A tryptophan on a helix, with a tyrosine and an arginine close by, marked the site addressed by this antibody Fv. The target was a bacterial protein containing a restriction system Mrr-like N-terminal domain.

Target sequence: MATKGDLVDWVVEALKAAGGAGTLLYVAKYIWEHHEKELRSTDLFYTWQYDMRWAATELRKRGTMVPAETDRRGKWTLK

Starting antibody: VH: QVQLVQSGAEVKKPGASVKVSCKAFGYTFLEYLMHWVRQAPGQGLEWVGWIITVGGETNYAQKFQGRVTMTRDTSISTAYMELSRLRSDDTAVYYCARLWEPPYGFDIWGQGTMVTVSS VL: DIQMTQSPSSVSASVGDRVTIACRASESISDKLNWYQQRPGKAPQLLIYAADNLHSGVPSRFSGSGSGTDFTLTINSLQPEDFATYYCQQESYFSSTFGGGTKLEIK

The two are predicted to dock like this:
Amino acid sequence: MATKGDLVDWVVEALKAAGGAGTLLYVAKYIWEHHEKELRSTDLFYTWQYDMRWAATELRKRGTMVPAETDRRGKWTLK
Amino acid sequence: QVQLVQSGAEVKKPGASVKVSCKAFGYTFLEYLMHWVRQAPGQGLEWVGWIITVGGETNYAQKFQGRVTMTRDTSISTAYMELSRLRSDDTAVYYCARLWEPPYGFDIWGQGTMVTVSS
Amino acid sequence: DIQMTQSPSSVSASVGDRVTIACRASESISDKLNWYQQRPGKAPQLLIYAADNLHSGVPSRFSGSGSGTDFTLTINSLQPEDFATYYCQQESYFSSTFGGGTKLEIK
């Protein structure tokens, strides 16, 4: 059963697949393409795109993604 | 230029509906959420809700639940807010504002649309 | 809903003064607080995001601080263009709430 914690892992998964950086839209498409079944199985189906953005914020706090001011050019970037 | 351009002022009778448009220029519309915020004359800012432009998902402030509908047309990079069963206390300037990622704030706002509800 | 209380509701100050504006949340919002400036007749403009980060292009005389429930906007050495209304905003999880505003007037 998919949780908000899975979105944190899936954002990292998507960014790794893109060579370490990608647009928010790329990450959203990646997560849908690879994890649609899991998303459909829970209430995340209705909230996952918003929760994905919160997942990125969490990754920045952990130091897994670069600081927000570095990424304000429309990309999410692994540190 | 990155900007949000809103439709013109509206004058409505109580009980009517109003639909305000917000057209995005100069950025990738699907990368951002669109928020709507209103401001009654001489008053503060009041959050109405948001729409996720790529998927169309919405969330509304409880006060507006059942009276507000937010939509978008991705082909013309335009968001819409419709407010029904208008009353005089809905008189306000209605703003659209974009959000990339919470909680990093609304960095671009539309110019505002004045909606006047009077008998 | 998280209530946001701003104080003072208005303040009179002179060019060159230091001004401090407070914002209190009804429950902890960590650092999920933003500050906006609104000049008369204009849309709000983002000043500070996530409690203490200056938005691009905002002069360094603006600063933010706080975490949890208590937050502060400080303007050092007021300039003529700083006379406006200031709003705090919480951006917790799914919803948002603005403070009531602080009008900064020239003395």
């Amino acid at each position: 059963m998919a949780t908000k914690g899975d979105l944190v892992d899936w954002v990292v998964e998507a960014l790794k697949a893109a060579g370490g950086a990608g647009t928010l839209l790329y990450v959203a498409k990646y997560i849908w393409e690879h994890h649609e079944k899991e998303l459909r199985s829970t209430d995340l189906f209705y909230t996952w795109q918003y929760d994905m953005r919160w997942a990125a914020t969490e990754l920045r706090k952990r130091g897994t993604m670069v600081p927000a001011e570095t990424d304000r050019r429309g990309k999410w970037t692994l540190k | 230029q990155v900007q949000l351009v809103q439709s013109g002022a509206e004058v409505k009778k109580p009980g009517a509906s109003v639909k305000v448009s917000c057209k995005a220029f100069g950025y990738t519309f699907l990368e951002y959420l669109m928020h709507w915020v209103r401001q009654a004359p001489g008053q503060g800012l009041e959050w109405v809700g948001w729409i996720i432009t790529v998927g169309g998902e919405t969330n509304y402030a409880q006060k507006f639940q059942g009276r507000v509908t937010m939509t978008r047309d991705t082909s013309i990079s335009t968001a819409y807010m419709e407010l029904s069963r208008l009353r005089s206390d809905d008189t306000a300037v209605y703003y659209c504002a974009r959000l990339w990622e919470p909680p990093y704030g609304f960095d671009i706002w539309g110019q505002g649309t004045m909606v006047t509800v009077s008998s | 809903d998280i209530q946001m209380t701003q104080s003072p509701s208005s303040v009179s100050a002179s060019v060159g003064d230091r001004v401090t504006i407070a914002c209190r949340a009804s429950e902890s919002i960590s650092d999920k607080l933003n500050w906006y400036q609104q000049r008369p007749g204009k849309a709000p403009q983002l000043l500070i995001y996530a409690a203490d980060n200056l938005h691009s292009g905002v002069p360094s005389r603006f600063s933010g601080s706080g975490s949890g429930t208590d937050f502060t906007l400080t303007i050092n050495s007021l300039q003529p263009e700083d006379f406006a209304t200031y709003y705090c905003q919480q951006e917790s999880y799914f919803s948002s709430t603005f403070g009531g505003g602080t009008k900064l007037e020239i003395k």

Every structure and binding outcome described here was computed, not measured. Numbering runs sequentially along each chain, and each design was compared with the parent sequence, meaning the best one so far.

Predicted binding after heavy-chain P to L at position 103 was far worse than that of the parent sequence. This CDR-H3 proline had rested against target W54 and T57, and the variant could not be placed reliably. The rigid ring probably helped shape the loop.

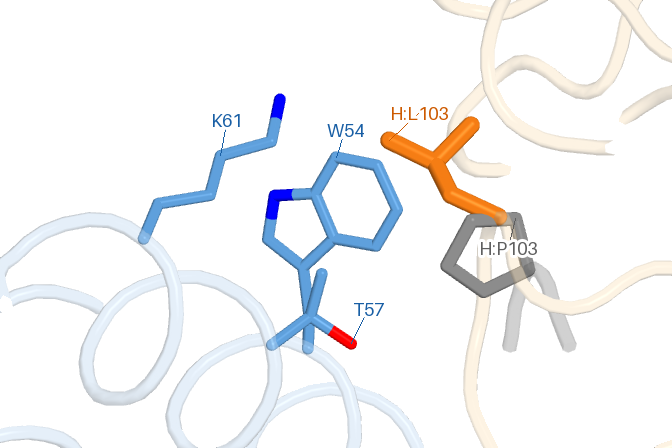
Heavy-chain P (gray) to L (orange) at position 103, with target W54, T57 and K61 in blue. Only one of the repeated predictions is pictured each time, with dashes for its possible hydrogen bonds; a bond that most other predictions lack is treated as absent in the text.

The design with heavy-chain D to W at position 107 was predicted to bind far less strongly. The aspartate, also in CDR-H3, had only grazed target R72, yet tryptophan left no dependable model of the complex. So slight a contact did not explain the loss.

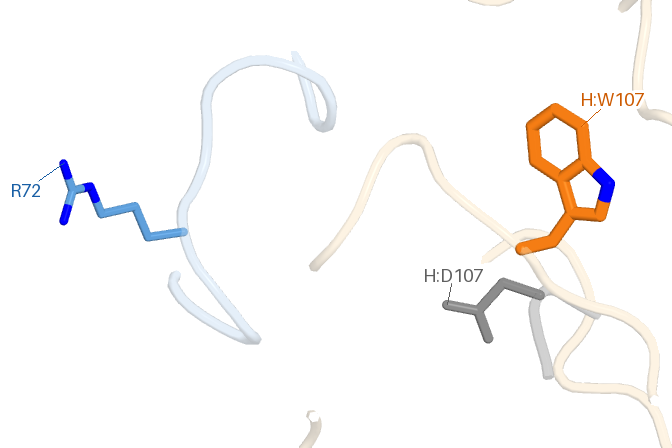
Heavy-chain D to W at position 107, near target R72.

An antibody carrying heavy-chain D to S at position 107 greatly underperformed the parent sequence in the predictions. Its position on the target was again uncertain. Since serine is small, crowding near target R72 was unlikely to account for both results.

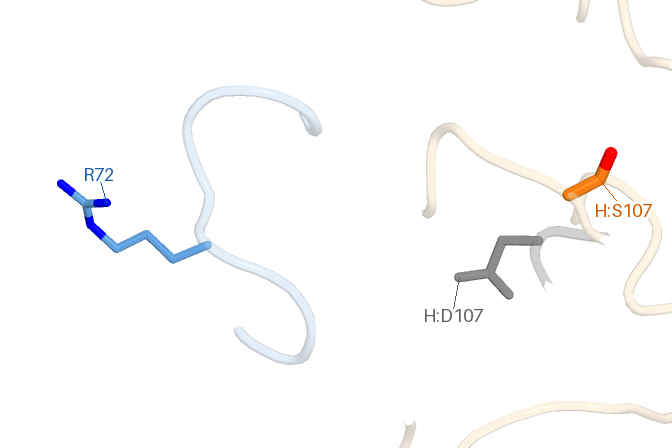
Heavy-chain D to S at position 107, near target R72.

With heavy-chain D to Y at position 107 and light-chain F to R at position 94, much predicted affinity was lost. The CDR-L3 phenylalanine had lain against target T47 and Y50, where a charge might fit poorly. No reliable complex emerged, and the two effects could not be separated.

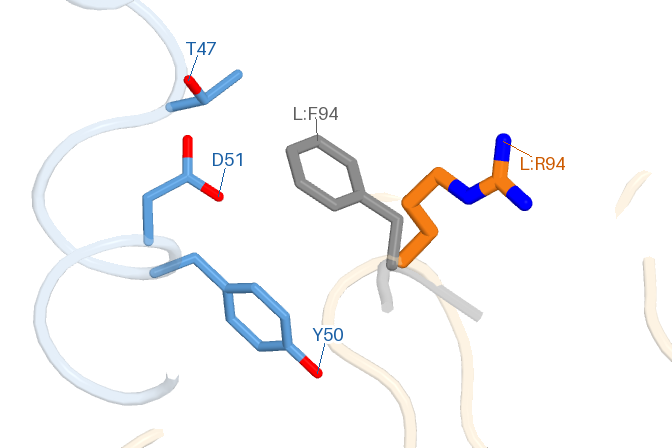
Light-chain F to R at position 94, overlaid on the parent pose beside target T47, Y50 and D51.

Heavy-chain E to W at position 101 gave what was expected to be a far poorer binder. The glutamate had formed a salt bridge with target R60 and hydrogen bonds to T57 and W76. A bulky, neutral indole presumably could not reproduce this network, and the variant found no convincing placement.

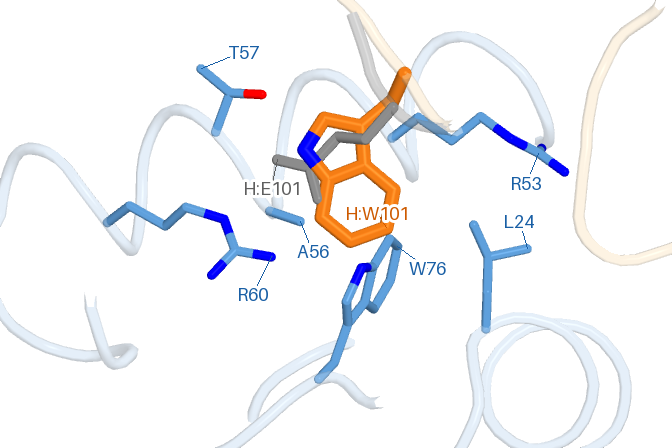
Heavy-chain E to W at position 101, overlaid on the parent pose beside target R53, T57, R60 and W76.

With heavy-chain Y to F at position 104, the modelled antibody underperformed the parent sequence. Tyrosine had packed against target R60 and A68, its backbone hydrogen-bonded to R72, whereas the phenylalanine complex was uncertain. Those contacts did not reveal why removing the hydroxyl mattered.

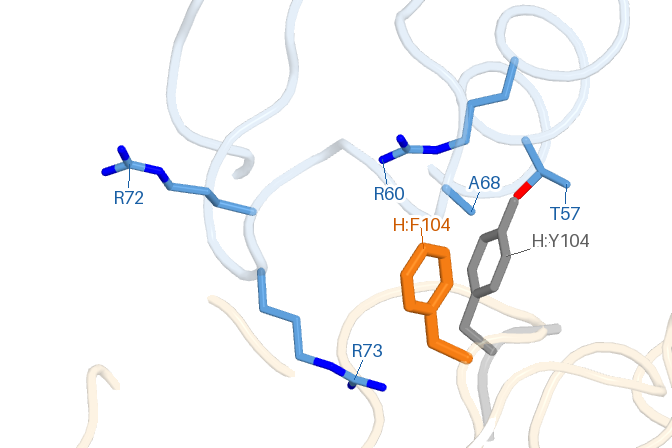
Heavy-chain Y to F at position 104, with target R60, A68 and R72.

Computed binding after heavy-chain Y to L at position 104 was better than that of the parent sequence, and this replacement was the first carried forward. Leucine kept only the contact with target A68, while heavy-chain W100 exchanged target D71 and R72 for L24 and K75. The backbone of heavy-chain E31 also gained a hydrogen bond to target R53. A smaller, nonaromatic side chain may have let the loop settle more favorably.

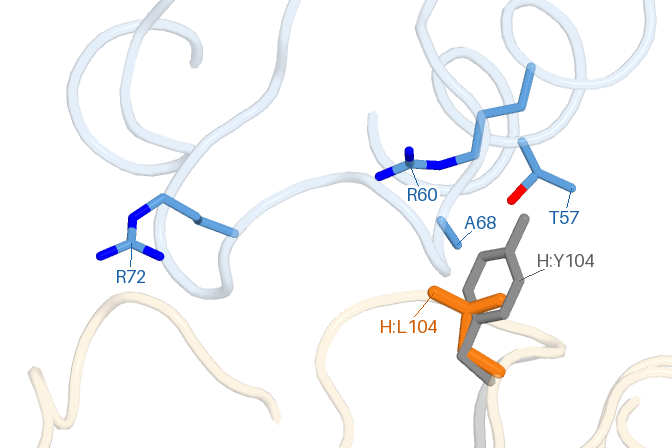
Heavy-chain Y to L at position 104, with target R60, A68 and R72.

The design with heavy-chain P to H at position 102 was predicted to bind far less strongly. Proline had nestled among target Y50, R53 and W54, with a backbone hydrogen bond to T57. Histidine yielded no trustworthy arrangement, suggesting that this central position needed a compact, rigid residue.

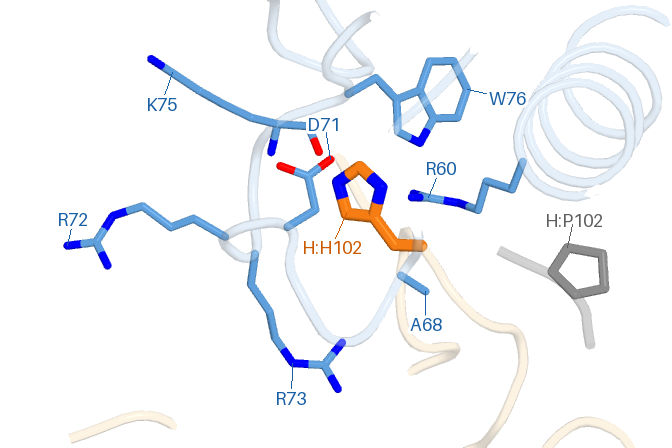
Heavy-chain P to H at position 102, overlaid on the parent pose with target R60, A68, R73 and W76.

An antibody carrying heavy-chain D to Q at position 107 fell far short in predicted binding. In the current parent sequence, the aspartate formed a salt bridge with target R73; with glutamine, the binding mode was unresolved. Every replacement tried here had removed the negative charge, a plausible common cause.

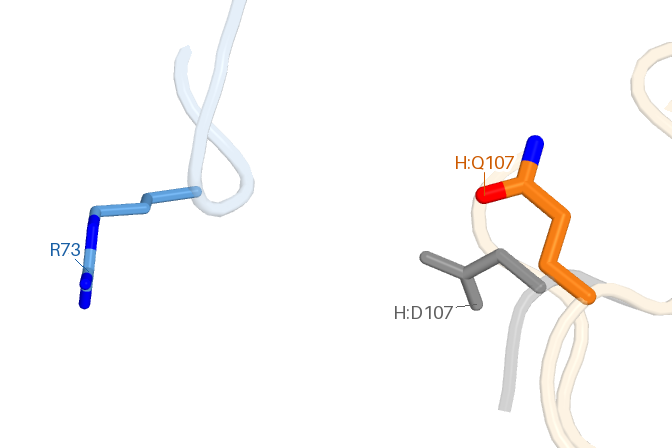
Heavy-chain D to Q at position 107, beside target R73.

Through heavy-chain L to I at position 33 and light-chain K to D at position 32, predicted affinity was gained, and both were retained. Each kept its partners: target Y50 and R53 for the first, W54 for the second. Heavy-chain V54 regained contact with target L25, and light-chain Y93 with target K4. Aspartate may have suited this basic site, but neither replacement was tested alone.

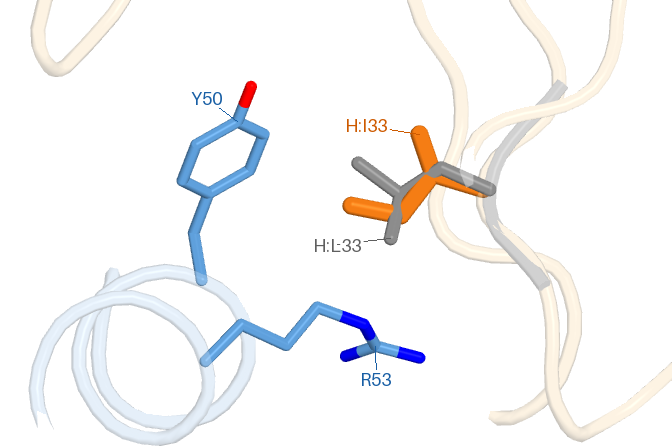
Heavy-chain L to I at position 33, with target Y50 and R53.

Light-chain S to Y at position 92, together with Y to I at position 93, made a far poorer predicted binder. Position 92 still only brushed target W54. Position 93 gave up packing on target K4, D51 and W54 and a hydrogen bond to D51 for a marginal contact with Y50. Either replacement could have been responsible.

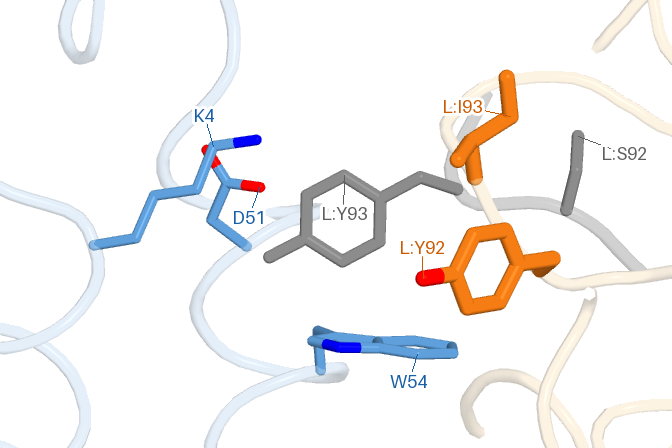
Light-chain S to Y at position 92 and Y to I at position 93, with target K4, D51 and W54.

With heavy-chain E to A at position 101 and light-chain S to E at position 92, the modelled antibody greatly underperformed the parent sequence. Alanine still touched target R53 but lost the links to T57, R60 and W76. The new light-chain glutamate formed a salt bridge with target K4, apparently too little to compensate.

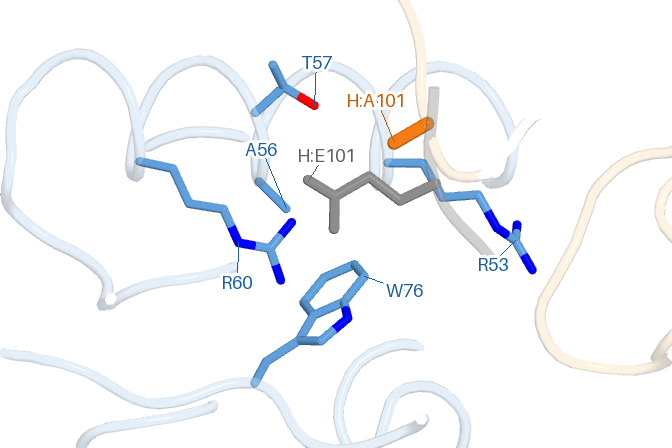
Heavy-chain E to A at position 101, with target R53, T57, R60 and W76.

Predicted binding after light-chain S to T at position 92 was about on par with that of the parent sequence, which stayed unchanged. Both residues merely skimmed target W54. Neighboring light-chain Y93 lost its hydrogen bond to target D51 and its packing on W54, suggesting that these were dispensable.

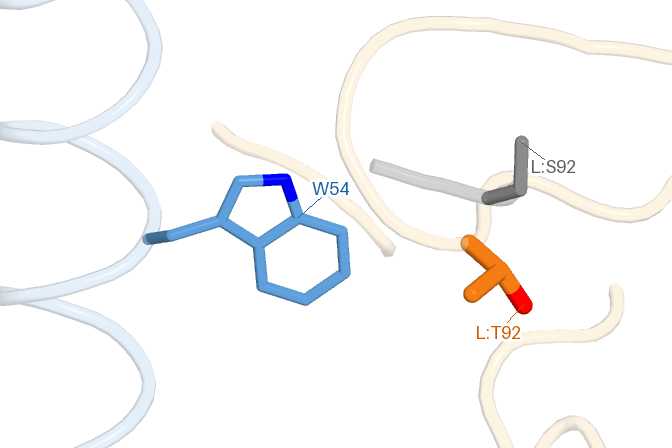
Light-chain S to T at position 92, near target W54.

The design combining heavy-chain W to D at position 100 with light-chain F to N at position 94 was predicted to bind far less strongly. Aspartate kept the backbone hydrogen bond to target R53 but lost the tryptophan's packing on L24, G74, K75 and W76. Asparagine scarcely reached target T47, where phenylalanine had rested. Lost aromatic surface was the likely cause, though each position's share was unknown.

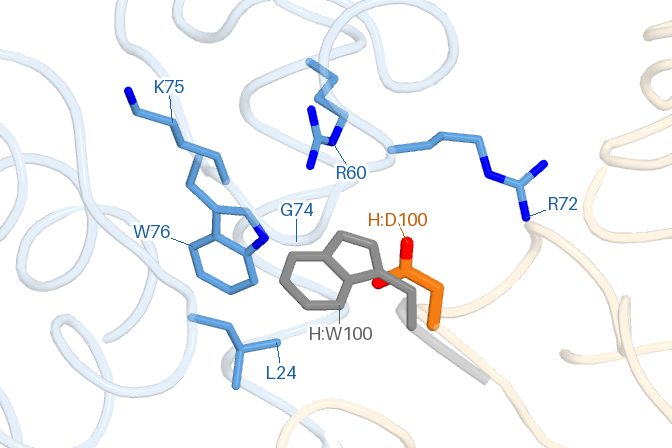
Heavy-chain W to D at position 100, with target L24, G74, K75 and W76.

An antibody carrying heavy-chain L to I at position 30 underperformed the parent sequence in predicted binding. Both isomers packed against target L25, but adjacent heavy-chain E31 lost hydrogen bonds to target T23 and the L24 backbone. Branching closer to the main chain may have displaced this part of CDR-H1.

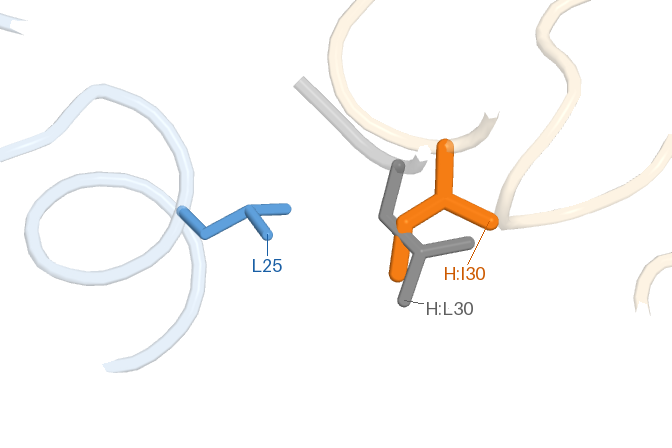
Heavy-chain L to I at position 30, beside target L25.

After light-chain Y to L at position 93, computed affinity was essentially neither gained nor lost, and the parent sequence was kept. Tyrosine's contacts with target K4, D51 and W54 gave way to a backbone hydrogen bond to W54. The aromatic ring therefore seemed unnecessary, and its loss alone probably did not explain the earlier result at positions 92 and 93.

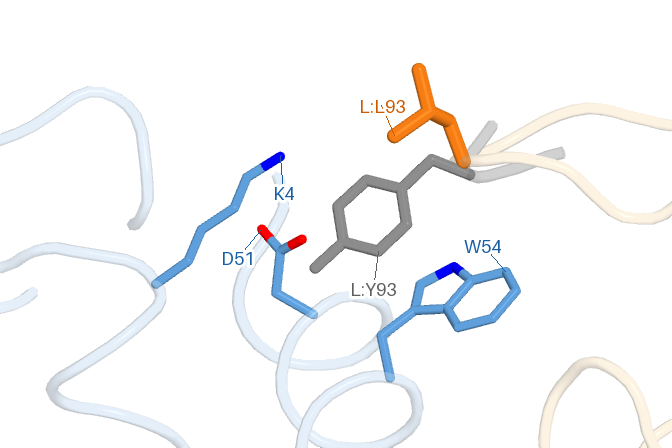
Light-chain Y to L at position 93, with target K4, D51 and W54.

Heavy-chain V to F at position 54 gave a better predicted binder and was carried forward. From CDR-H2, valine had reached only target L25, whereas phenylalanine also covered A28, K29 and Q49. Heavy-chain H35 gained a hydrogen bond to target Y50. The larger ring probably buried surface that valine had left exposed.

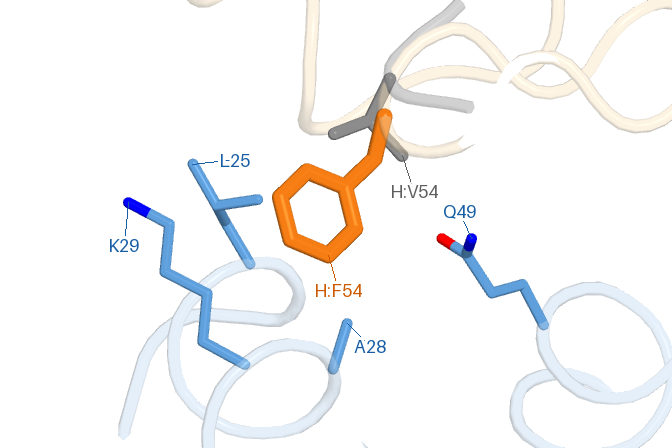
Heavy-chain V to F at position 54, with target L25, A28, K29 and Q49.

With heavy-chain E to S at position 101, the antibody was predicted to underperform the parent sequence. Serine hydrogen-bonded to the backbone of target R53 but lost the bonds to T57 and W76 and the salt bridge with R60. Polarity alone apparently could not replace glutamate's reach and charge.

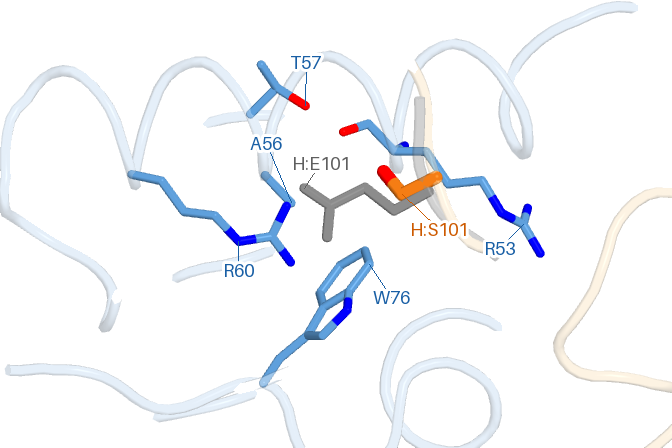
Heavy-chain E to S at position 101, with target R53, T57, R60 and W76.

The best design overall carried heavy-chain I33, F54 and L104 with light-chain D32, and its predicted binding was far better than that of the starting antibody.

Final antibody: VH: QVQLVQSGAEVKKPGASVKVSCKAFGYTFLEYIMHWVRQAPGQGLEWVGWIITFGGETNYAQKFQGRVTMTRDTSISTAYMELSRLRSDDTAVYYCARLWEPPLGFDIWGQGTMVTVSS VL: DIQMTQSPSSVSASVGDRVTIACRASESISDDLNWYQQRPGKAPQLLIYAADNLHSGVPSRFSGSGSGTDFTLTINSLQPEDFATYYCQQESYFSSTFGGGTKLEIK

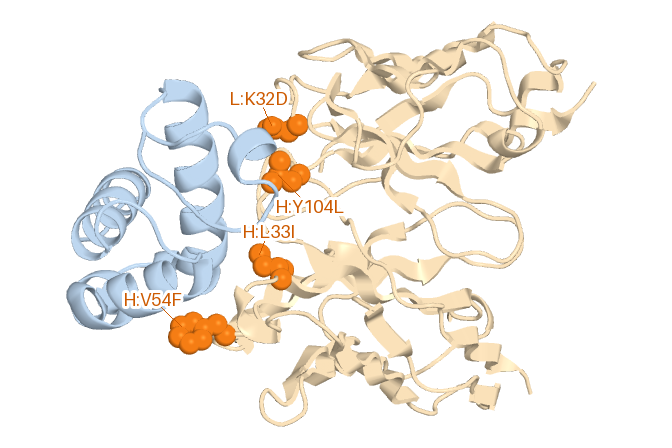
The whole final complex, with the target pale blue, the antibody pale orange and the side chains that differ from the start as orange spheres.

For this target, the predictions favored an interface centered on CDR-H3. Heavy-chain W100 supplied a broad ring against target L24 and the loop ending at W76, while heavy-chain E101 supplied a long acidic side chain for target T57, R60 and W76. Prolines at heavy-chain 102 and 103 fitted against target W54. Leucine was preferred to tyrosine or phenylalanine at heavy-chain 104, and aspartate to every alternative tried at 107, despite its sparse contacts.

Around that core, the models favored phenylalanine at heavy-chain 54 and leucine at 30, both beside target L25, and heavy-chain I33 paired with light-chain D32. Light-chain 92 tolerated threonine and 93 tolerated leucine, each alone. The changes to avoid were replacing either proline, neutralizing heavy-chain E101 or D107, combining light-chain Y92 with I93, and exchanging heavy-chain W100 and light-chain F94 together for small polar residues.